A phenylalanine lies in the middle of this site, on a mostly helical face where alanines, leucines and a valine are bordered by charged side chains. The target is the delta subunit of ATP synthase from Listeria monocytogenes serotype 4b, and the binder is a 66-residue miniprotein. All structures and binding effects described here come from computation, and none has been measured.

Target sequence: MSKDLEVAGRYANALFQVAQDKDLVDVFSEELTELKAALKANEDFVKLLENPTFTTEQKKNLASAVFEKINPTLRDFIYLLIDRSREDYLSVIADVYQKRVNDLNGVADADVYSVVPLSEQELTALSRVFATKMNKTKLNIQNHIDKSLLGGVKVVIGTRIYDDSLKTKLKDMERQIKA

Starting binder: SKEAMIELLRRMLERAERRLKELEEEMEKDNSRLIRFLYFFVEAIIKVIKEMLEEYEEEEEEEDEE

Backbone model:
């Protein structure tokens, strides 16, 4: 296990605990999502923040200006990262934080592949079936179009794959005929 | 070096100002919370870069007066 991931995990867990204590779990979740998008879209800002020529105070002044509109407690956490020279962990910390939020809510993410868009009724049925199968409260389903399946559906949850596509069924029949 | 830092900051400023103009056009079509956040984020970057450039110019003036 990477030592960097372990360290980022400890920061994320501490942030999550503070969020729970202050009843700000959803506020931090939303703001961290926006921050990830801003950092991804503004690579020059990241280069400035990581530049070793600038002092910690200069980096905090930069952060203060760009993070003016986020929650003050989250902003203080970012200053702590800068003090510890961990500002490059912010994106990974946001990911771990969101995973903690999903775990708290009993939510798992699922990618569902189909030839045509699934109806809301079909998505609800899949969510119910697979949430029960995975011992979860809810699945957040993202439906993707993959016409190579020829028909049926393929459900991916974490490392688990449930493939009921026509493509796979035809390949299985072909294999059985040759046996 | 000081000259290399000034050149880096001026290039970053040029890119940021171009980005801000693009976001202004996007905001006319999509005034979502995310687009507004990105706009203010870039605007803040521009302000800080300009302040940093002014600091380097003030240092040059003090050195020249000796």
């Amino acid at each position: 296990m990477s030592k960097d991931l372990e360290v980022a995990g400890r920061y994320a867990n501490a942030l999550f605990q503070v969020a729970q204590d202050k009843d700000l779990v959803d506020v931090f979740s939303e703001e961290l999502t926006e921050l990830k998008a801003a950092l991804k879209a503004n690579e020059d800002f990241v280069k400035l923040l990581e530049n070793p020529t600038f002092t910690t105070e200069q980096k905090k002044n930069l952060a203060s200006a760009v993070f003016e509109k986020i929650n003050p407690t989250l902003r203080d956490f970012i200053y702590l990262l800068i003090d510890r020279s961990r500002e490059d962990y912010l994106s990974v910390i946001a990911d771990v934080y969101q995973k903690r939020v999903n775990d708290l809510n009993g939510v798992a993410d699922a990618d569902v592949y189909s030839v045509v868009p699934l109806s809301e009724q079909e998505l609800t049925a899949l969510s119910r079936v697979f949430a029960t199968k995975m011992n979860k409260t809810k699945l957040n389903i993202q439906n993707h179009i993959d016409k190579s399946l020829l028909g049926g559906v393929k459900v991916v949850i974490g490392t688990r794959i449930y493939d009921d596509s026509l493509k796979t069924k035809l390949k299985d029949m072909e294999r059985q005929i040759k046996a | 070096s000081k000259e290399a830092m000034i050149e880096l900051l001026r290039r970053m400023l040029e890119r940021a100002e171009r980005r801000l103009k693009e976001l202004e056009e996007e905001m006319e079509k999509d005034n979502s919370r995310l687009i507004r956040f990105l706009y203010f984020f870039v605007e803040a970057i521009i302000k800080v870069i300009k302040e940093m450039l002014e600091e380097y110019e003030e240092e040059e003036e003090e050195e020249d007066e000796e």

The binder's second helix runs along this face, past the target's central F45, while its first helix lies beside the target's D44, L48 and F54. Each candidate carries one or more edits to the binder and is compared with the incumbent, the best design up to that point.

What does L34Y do in the binder's second helix, where the leucine rests against the target's E34? The predicted effect is strongly negative, and the starting design stays. The candidate has no reliable modelled placement on the target, so its contacts cannot be read. A large, rigid ring may be hard to fit here, but that is only a guess.

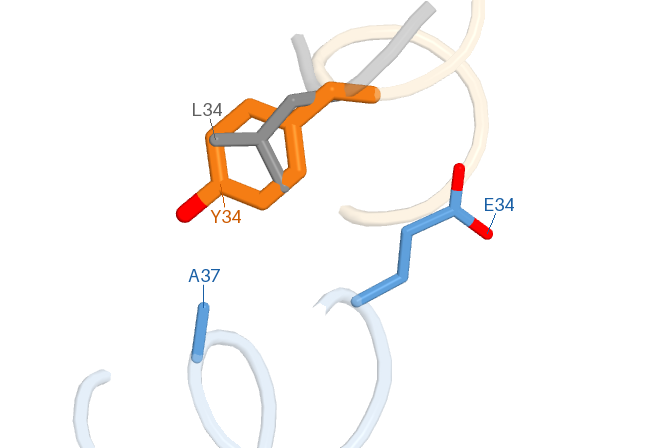
L34Y is shown near the target's E34 and A37, with the old side chain in gray, the new one in orange and target residues in blue. These views use one predicted model apiece and draw its polar contacts as dashes; some don't hold up in repeat predictions, and the text doesn't count them.

How does M52L fare farther along that helix, where the methionine leans on the target's F54? This candidate outperforms the start in silico and becomes the incumbent. The leucine only grazes the target's L48 and F54, while the binder's L38 picks up the target's A37. These contacts hardly explain the gain, though a less flexible hydrophobic side chain may cost less to hold in place.

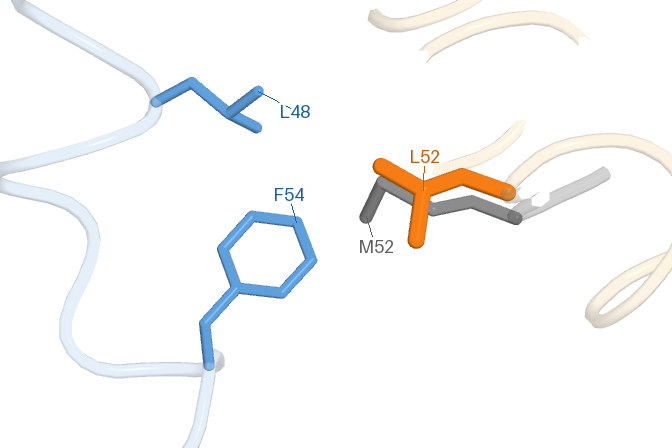
M52L is shown with the target's L48 and F54.

What happens with M12W in the first helix, where the methionine touches the target's D44 and L48? Predicted affinity falls, and the edit is set aside. The tryptophan keeps both neighbors, forms a hydrogen bond to D44 and also lies against the target's K47. Nothing in these contacts accounts for the loss, a reminder that an added hydrogen bond need not improve a design.

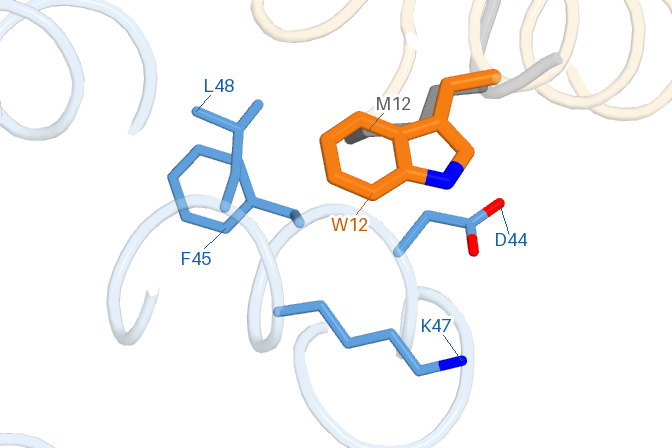
M12W is shown with the target's D44, F45, K47 and L48.

How does the design respond to I45F, at a second-helix isoleucine that meets the target's N42 and F45? Predicted affinity rises sharply, and this candidate takes over as incumbent. The new ring gives up N42 but lies against the target's D44, F45, L48 and L62. Nearby, the binder's F40 gains the target's E68, while the binder's L38 lets go of the target's A37. The likely explanation is that a broad aromatic side chain spans a hydrophobic patch that isoleucine only partly covers.

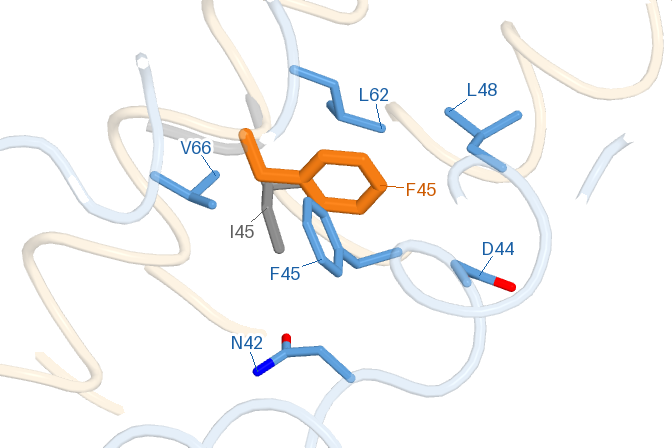
I45F is shown with the target's N42, D44, F45, L48, L62 and V66.

What comes of combining M12W, R18A, R19I and L23V in the first helix? In the incumbent, M12 touches the target's D44, K47 and L48, R19 brushes the target's A41 and N42, and R18 and L23 make no lasting contact. Predicted affinity is about level, so none of the edits is kept. The tryptophan again hydrogen-bonds to D44 and now reaches the target's F54, and I19 settles against N42, while A18 and V23 stay off the target. However, the binder's F41 loses N42, the binder's F45 loses L48, and the binder's R15 sits close to the like-charged K47. Gains and losses may cancel, but the individual effects cannot be separated.

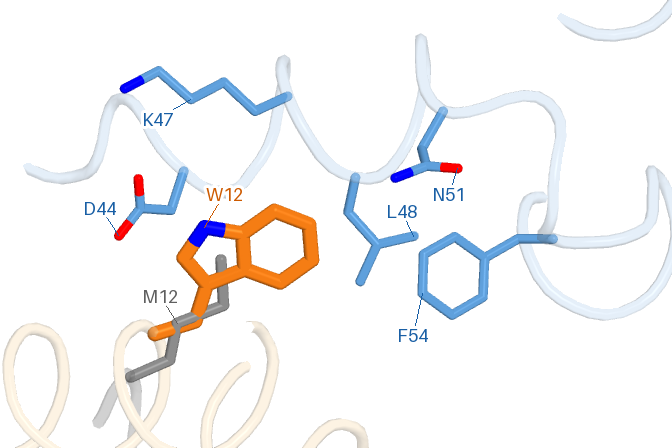
M12W is shown with the target's D44, K47, L48, N51 and F54.

What is the effect of F40N, at a second-helix phenylalanine that lies against the target's E68 and K69? The candidate performs about as well as the incumbent in silico and does not replace it. The asparagine makes only faint contact with K69, and the binder's M5 slips off the target's F54. The ring probably contributes little, since it rests on charged residues at the rim of the site, where a polar side chain is also at home.

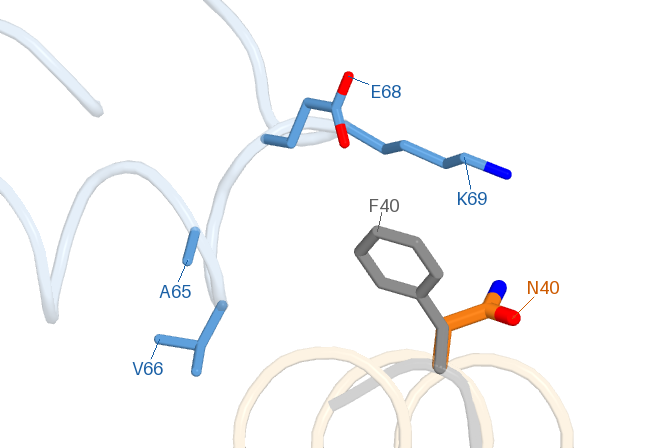
F40N is shown with the target's A65, V66, E68 and K69.

Where does A44L lead, given that this binder alanine sits against the target's A65 and V66? It leads to a steep fall in predicted affinity, and the alanine stays. The leucine keeps V66 but not A65. On either side of it, the binder's F40 loses the target's E68 and the binder's V48 loses the target's L62. The helices seem to approach closely here, so a larger side chain probably wedges them apart.

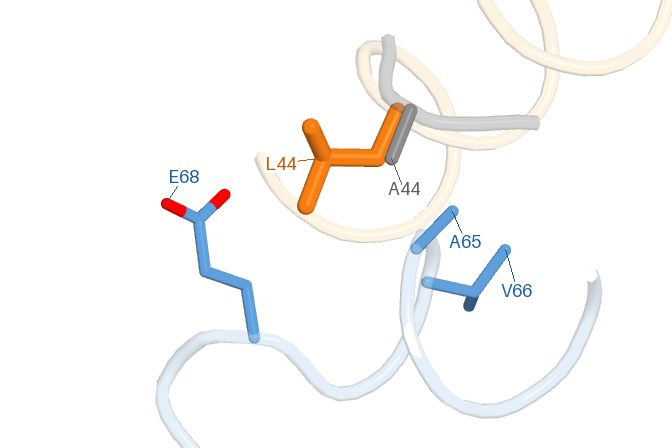
A44L is shown with the target's A65, V66 and E68.

How does F41V compare, at a binder phenylalanine surrounded by the target's A38, N42, F45, V66 and F67? It underperforms in silico and is dropped. Valine retains only A38 and V66, and the binder's F37 also loses A38. Some contacts appear far from the edit, such as the binder's L52 with the target's Q58, but they evidently do not compensate. A short side chain probably leaves this pocket underfilled, with the target's F45 and F67 out of reach.

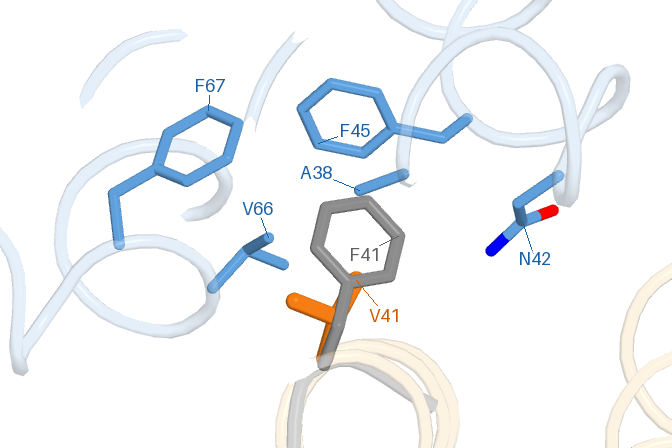
F41V is shown with the target's A38, N42, F45, V66 and F67.

What about A4E, at a first-helix alanine with no stable contact with the target? The predicted effect is essentially neutral, and the incumbent stands. The glutamate finds no partner either, which likely explains why the added charge makes so little difference.

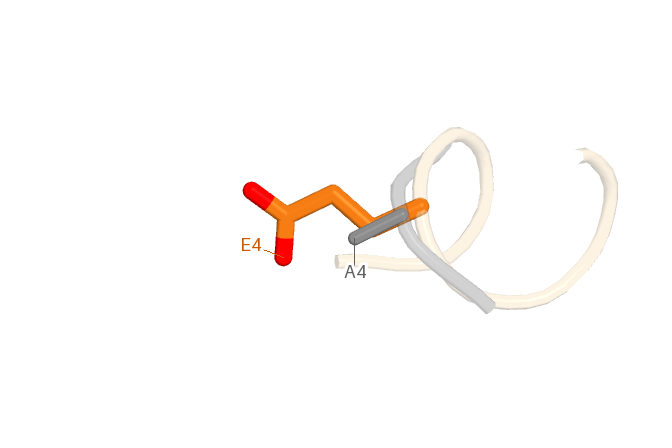
A4E is shown, with no target residue near enough to draw.

What do A4E, M12W, N31D and F40N do together? The binder's A4 and its loop residue N31 are clear of the target, its M12 touches the target's D44, K47 and L48, and its F40 touches the target's E68 and K69. Predicted affinity hardly moves, and the set is not adopted. E4 and D31 remain unengaged, N40 just skims K69, and W12 adds its hydrogen bond to D44 and a contact with the target's F54. The binder's E55 also hydrogen-bonds to the target's Q58, while the binder's L9 loses L48. The result fits the neutral showings of A4E and F40N alone, and suggests that the effect of tryptophan depends on the surrounding sequence.

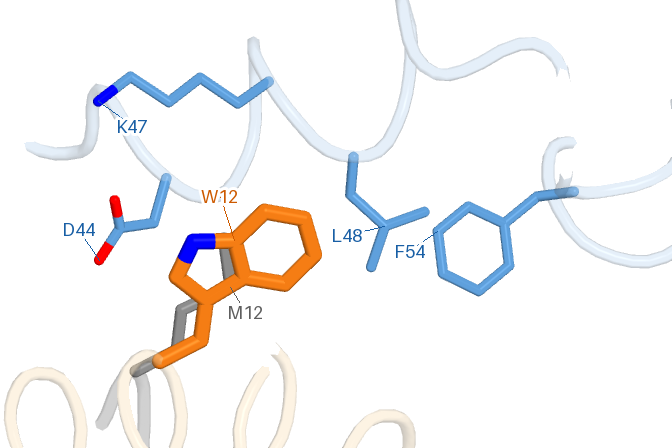
M12W is shown with the target's D44, K47, L48 and F54.

How does F41L play out in the pocket where the binder's ring meets the target's A38, N42, F45, V66 and F67? The candidate underperforms by a wide margin in silico, so phenylalanine remains. Like valine, leucine holds only A38 and V66, and the binder's R33 and L34 no longer rest against the target's E34. Both aliphatic replacements miss the target's aromatic residues, which suggests that the pocket needs the reach and flat shape of a ring. Why leucine fares worse than the smaller valine is unclear.

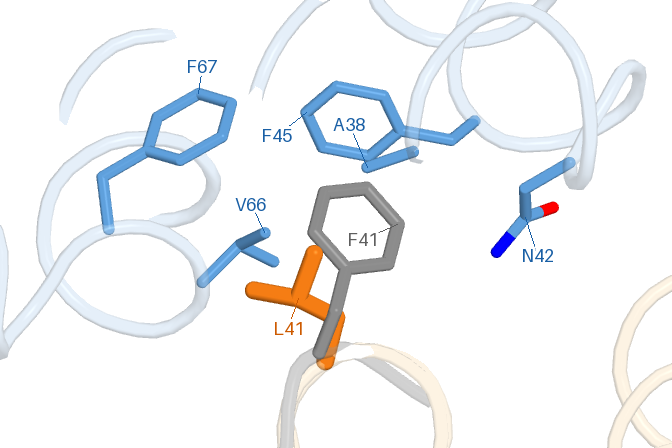
F41L is shown with the target's A38, N42, F45, V66 and F67.

What follows from M12W, F40N, A44G and I49L as a group? Beforehand, the binder's M12 touches the target's D44, K47 and L48, its F40 touches E68 and K69, its A44 touches A65 and V66, and its I49 has no persistent partner. The predicted effect is positive, and all four edits pass into the new incumbent. W12 keeps the methionine's neighbors and hydrogen-bonds to D44, while N40, G44 and L49 lightly touch the target's K69, its A65 and V66, and its L48, respectively. The binder's E51 gains a hydrogen bond to the target's N61, and the binder's M5 and L52 reach the target's T53 and Q58.

Glycine may let the helix sit closer, which would fit the poor showing of leucine at that position. A44G and I49L are also what this set adds to edits already seen in a neutral combination. Neither is tested alone, however, so the credit belongs to the group.

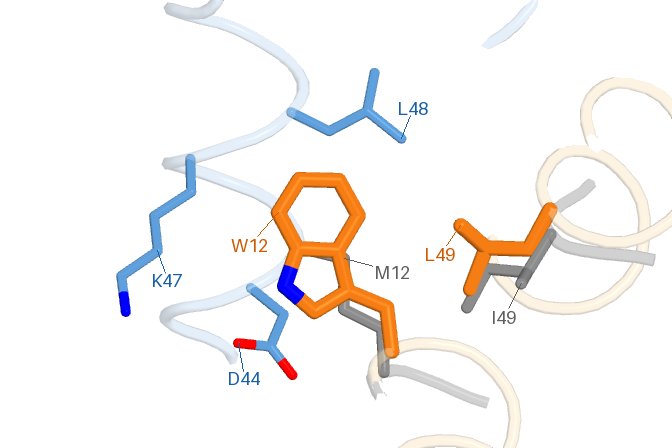
M12W and I49L are shown with the target's D44, K47 and L48.

What does the charge reversal E54K bring, at a second-helix glutamate that does not engage the target? Predicted affinity stays roughly where it is, and the glutamate is retained. The lysine is just as detached, so the interface is probably insensitive to the sign of the charge here.

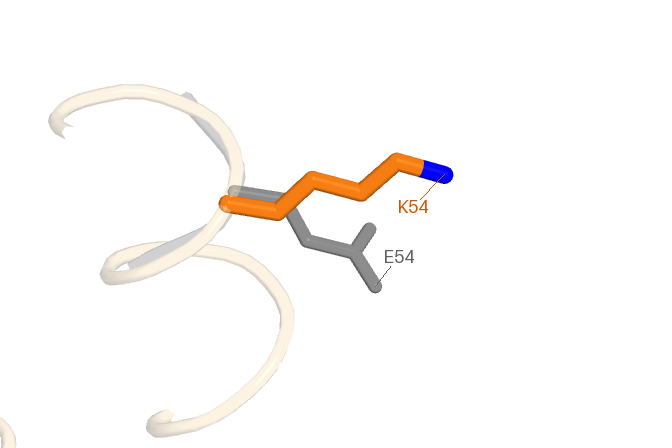
E54K is shown, with no target residue within drawing range.

How do R33E, L34F, L38F and F45M fare along the second helix? The binder's R33 forms salt bridges with the target's E30 and E34, its L34 touches E34, its L38 touches A38, and its F45 lies against the target's D44, F45 and L62. Predicted affinity falls a long way, and the incumbent is unchanged. E33 has no salt bridges and only brushes the target's E34. F34 still meets that glutamate and F38 spreads onto the target's A37, but M45 loses the target's L62. Placing an acid beside acids and removing the ring at binder position 45 are both plausible costs, as is another aromatic at position 34, though no single edit can be blamed.

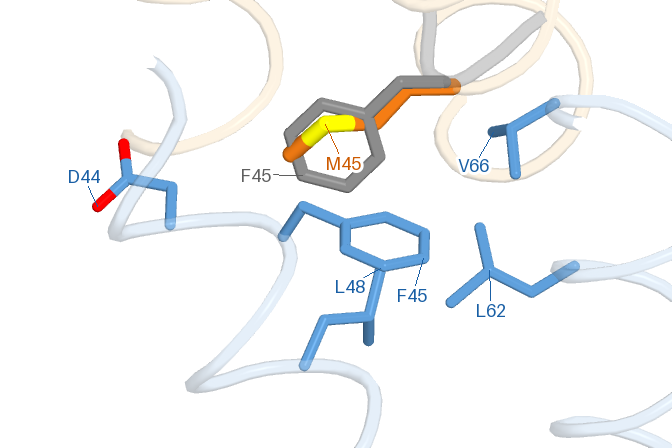
F45M is shown with the target's D44, F45, L48, L62 and V66.

What is the result of M5K, R15K, F45M and V48K? The binder's M5 touches the target's T53 and F54, its R15 pairs with D44, its F45 meets the target's D44, F45 and L62, and its V48 touches L62. The predicted effect is large and negative, and the edits are discarded. K15 preserves the salt bridge, but K5 keeps only T53 and M45 keeps only the target's F45. K48 hydrogen-bonds to the target's N61 and lies along L62 and A65, while the binder's E51 loses its own bond to N61. The binder's F37 and L52 also lose the target's F67 and F54. Bringing charges onto hydrophobic surface while removing the ring probably weakens the core, although each edit's share is unknown.

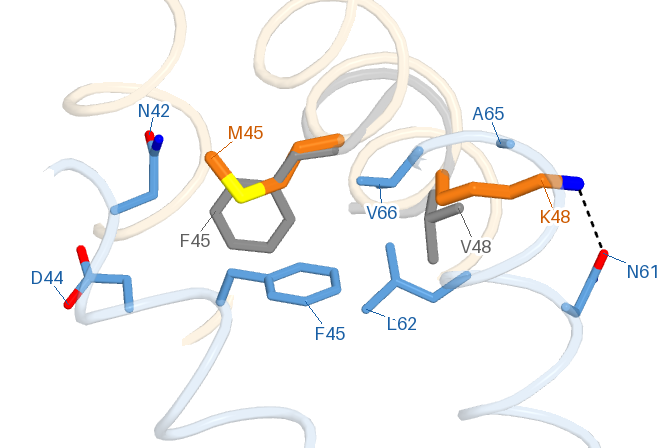
F45M and V48K are shown with the target's N42, D44, F45, N61, L62, A65 and V66.

What does R18A do by itself, at a first-helix arginine with no regular partner on the target? The candidate is about even with the incumbent in silico and is not taken up. Alanine makes no contact either, so this position appears to add little to the interface.

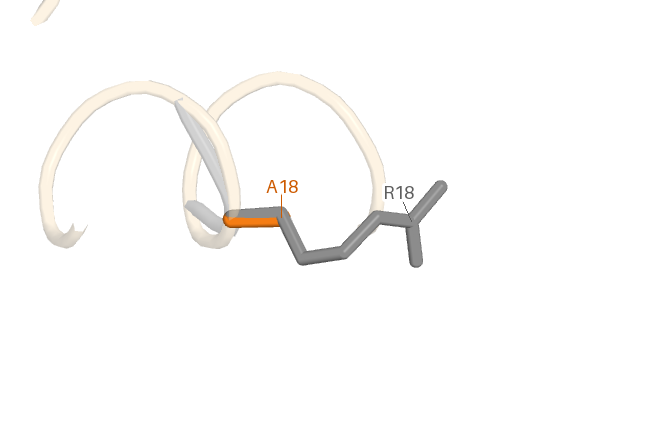
R18A is shown, with no target residue close enough to include.

The best design overall carries M52L, I45F and the group of M12W, F40N, A44G and I49L. It far outperforms the start in silico, and its interface is predicted with confidence.

Final binder: SKEAMIELLRRWLERAERRLKELEEEMEKDNSRLIRFLYNFVEGFIKVLKELLEEYEEEEEEEDEE

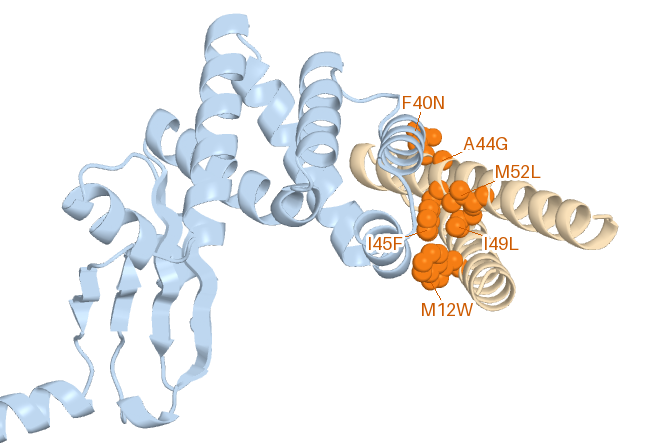
The whole final complex is shown with the target in pale blue, the binder in pale orange and the side chains that differ from the start as orange spheres.

For this target, the predictions favor a helix that presents phenylalanines at binder positions 41 and 45. The first fills the pocket lined by the target's A38, F45, V66 and F67, and the second bridges the target's F45 and L62. Between them, binder position 44 does best with a very small residue facing the target's A65 and V66. Leucine is preferred to methionine at binder position 52, beside the target's F54. The best design extends this hydrophobic surface with its M5, L34, F37, L38 and V48.

Around that core, the best design matches the target's polar residues: the binder's R33 pairs with E30 and E34, its R15 and W12 with D44, and its E51 with N61. Their separate value is less certain, and the tryptophan is unfavorable in its one test alone. Binder positions 4, 18, 40 and 54 tolerate the edits tried. The predictions argue against smaller aliphatic residues at 41, bulk at 44 and tyrosine at 34. On the weaker evidence of combined edits, they also discourage methionine at 45, an acid at 33 and lysine at 5 or 48.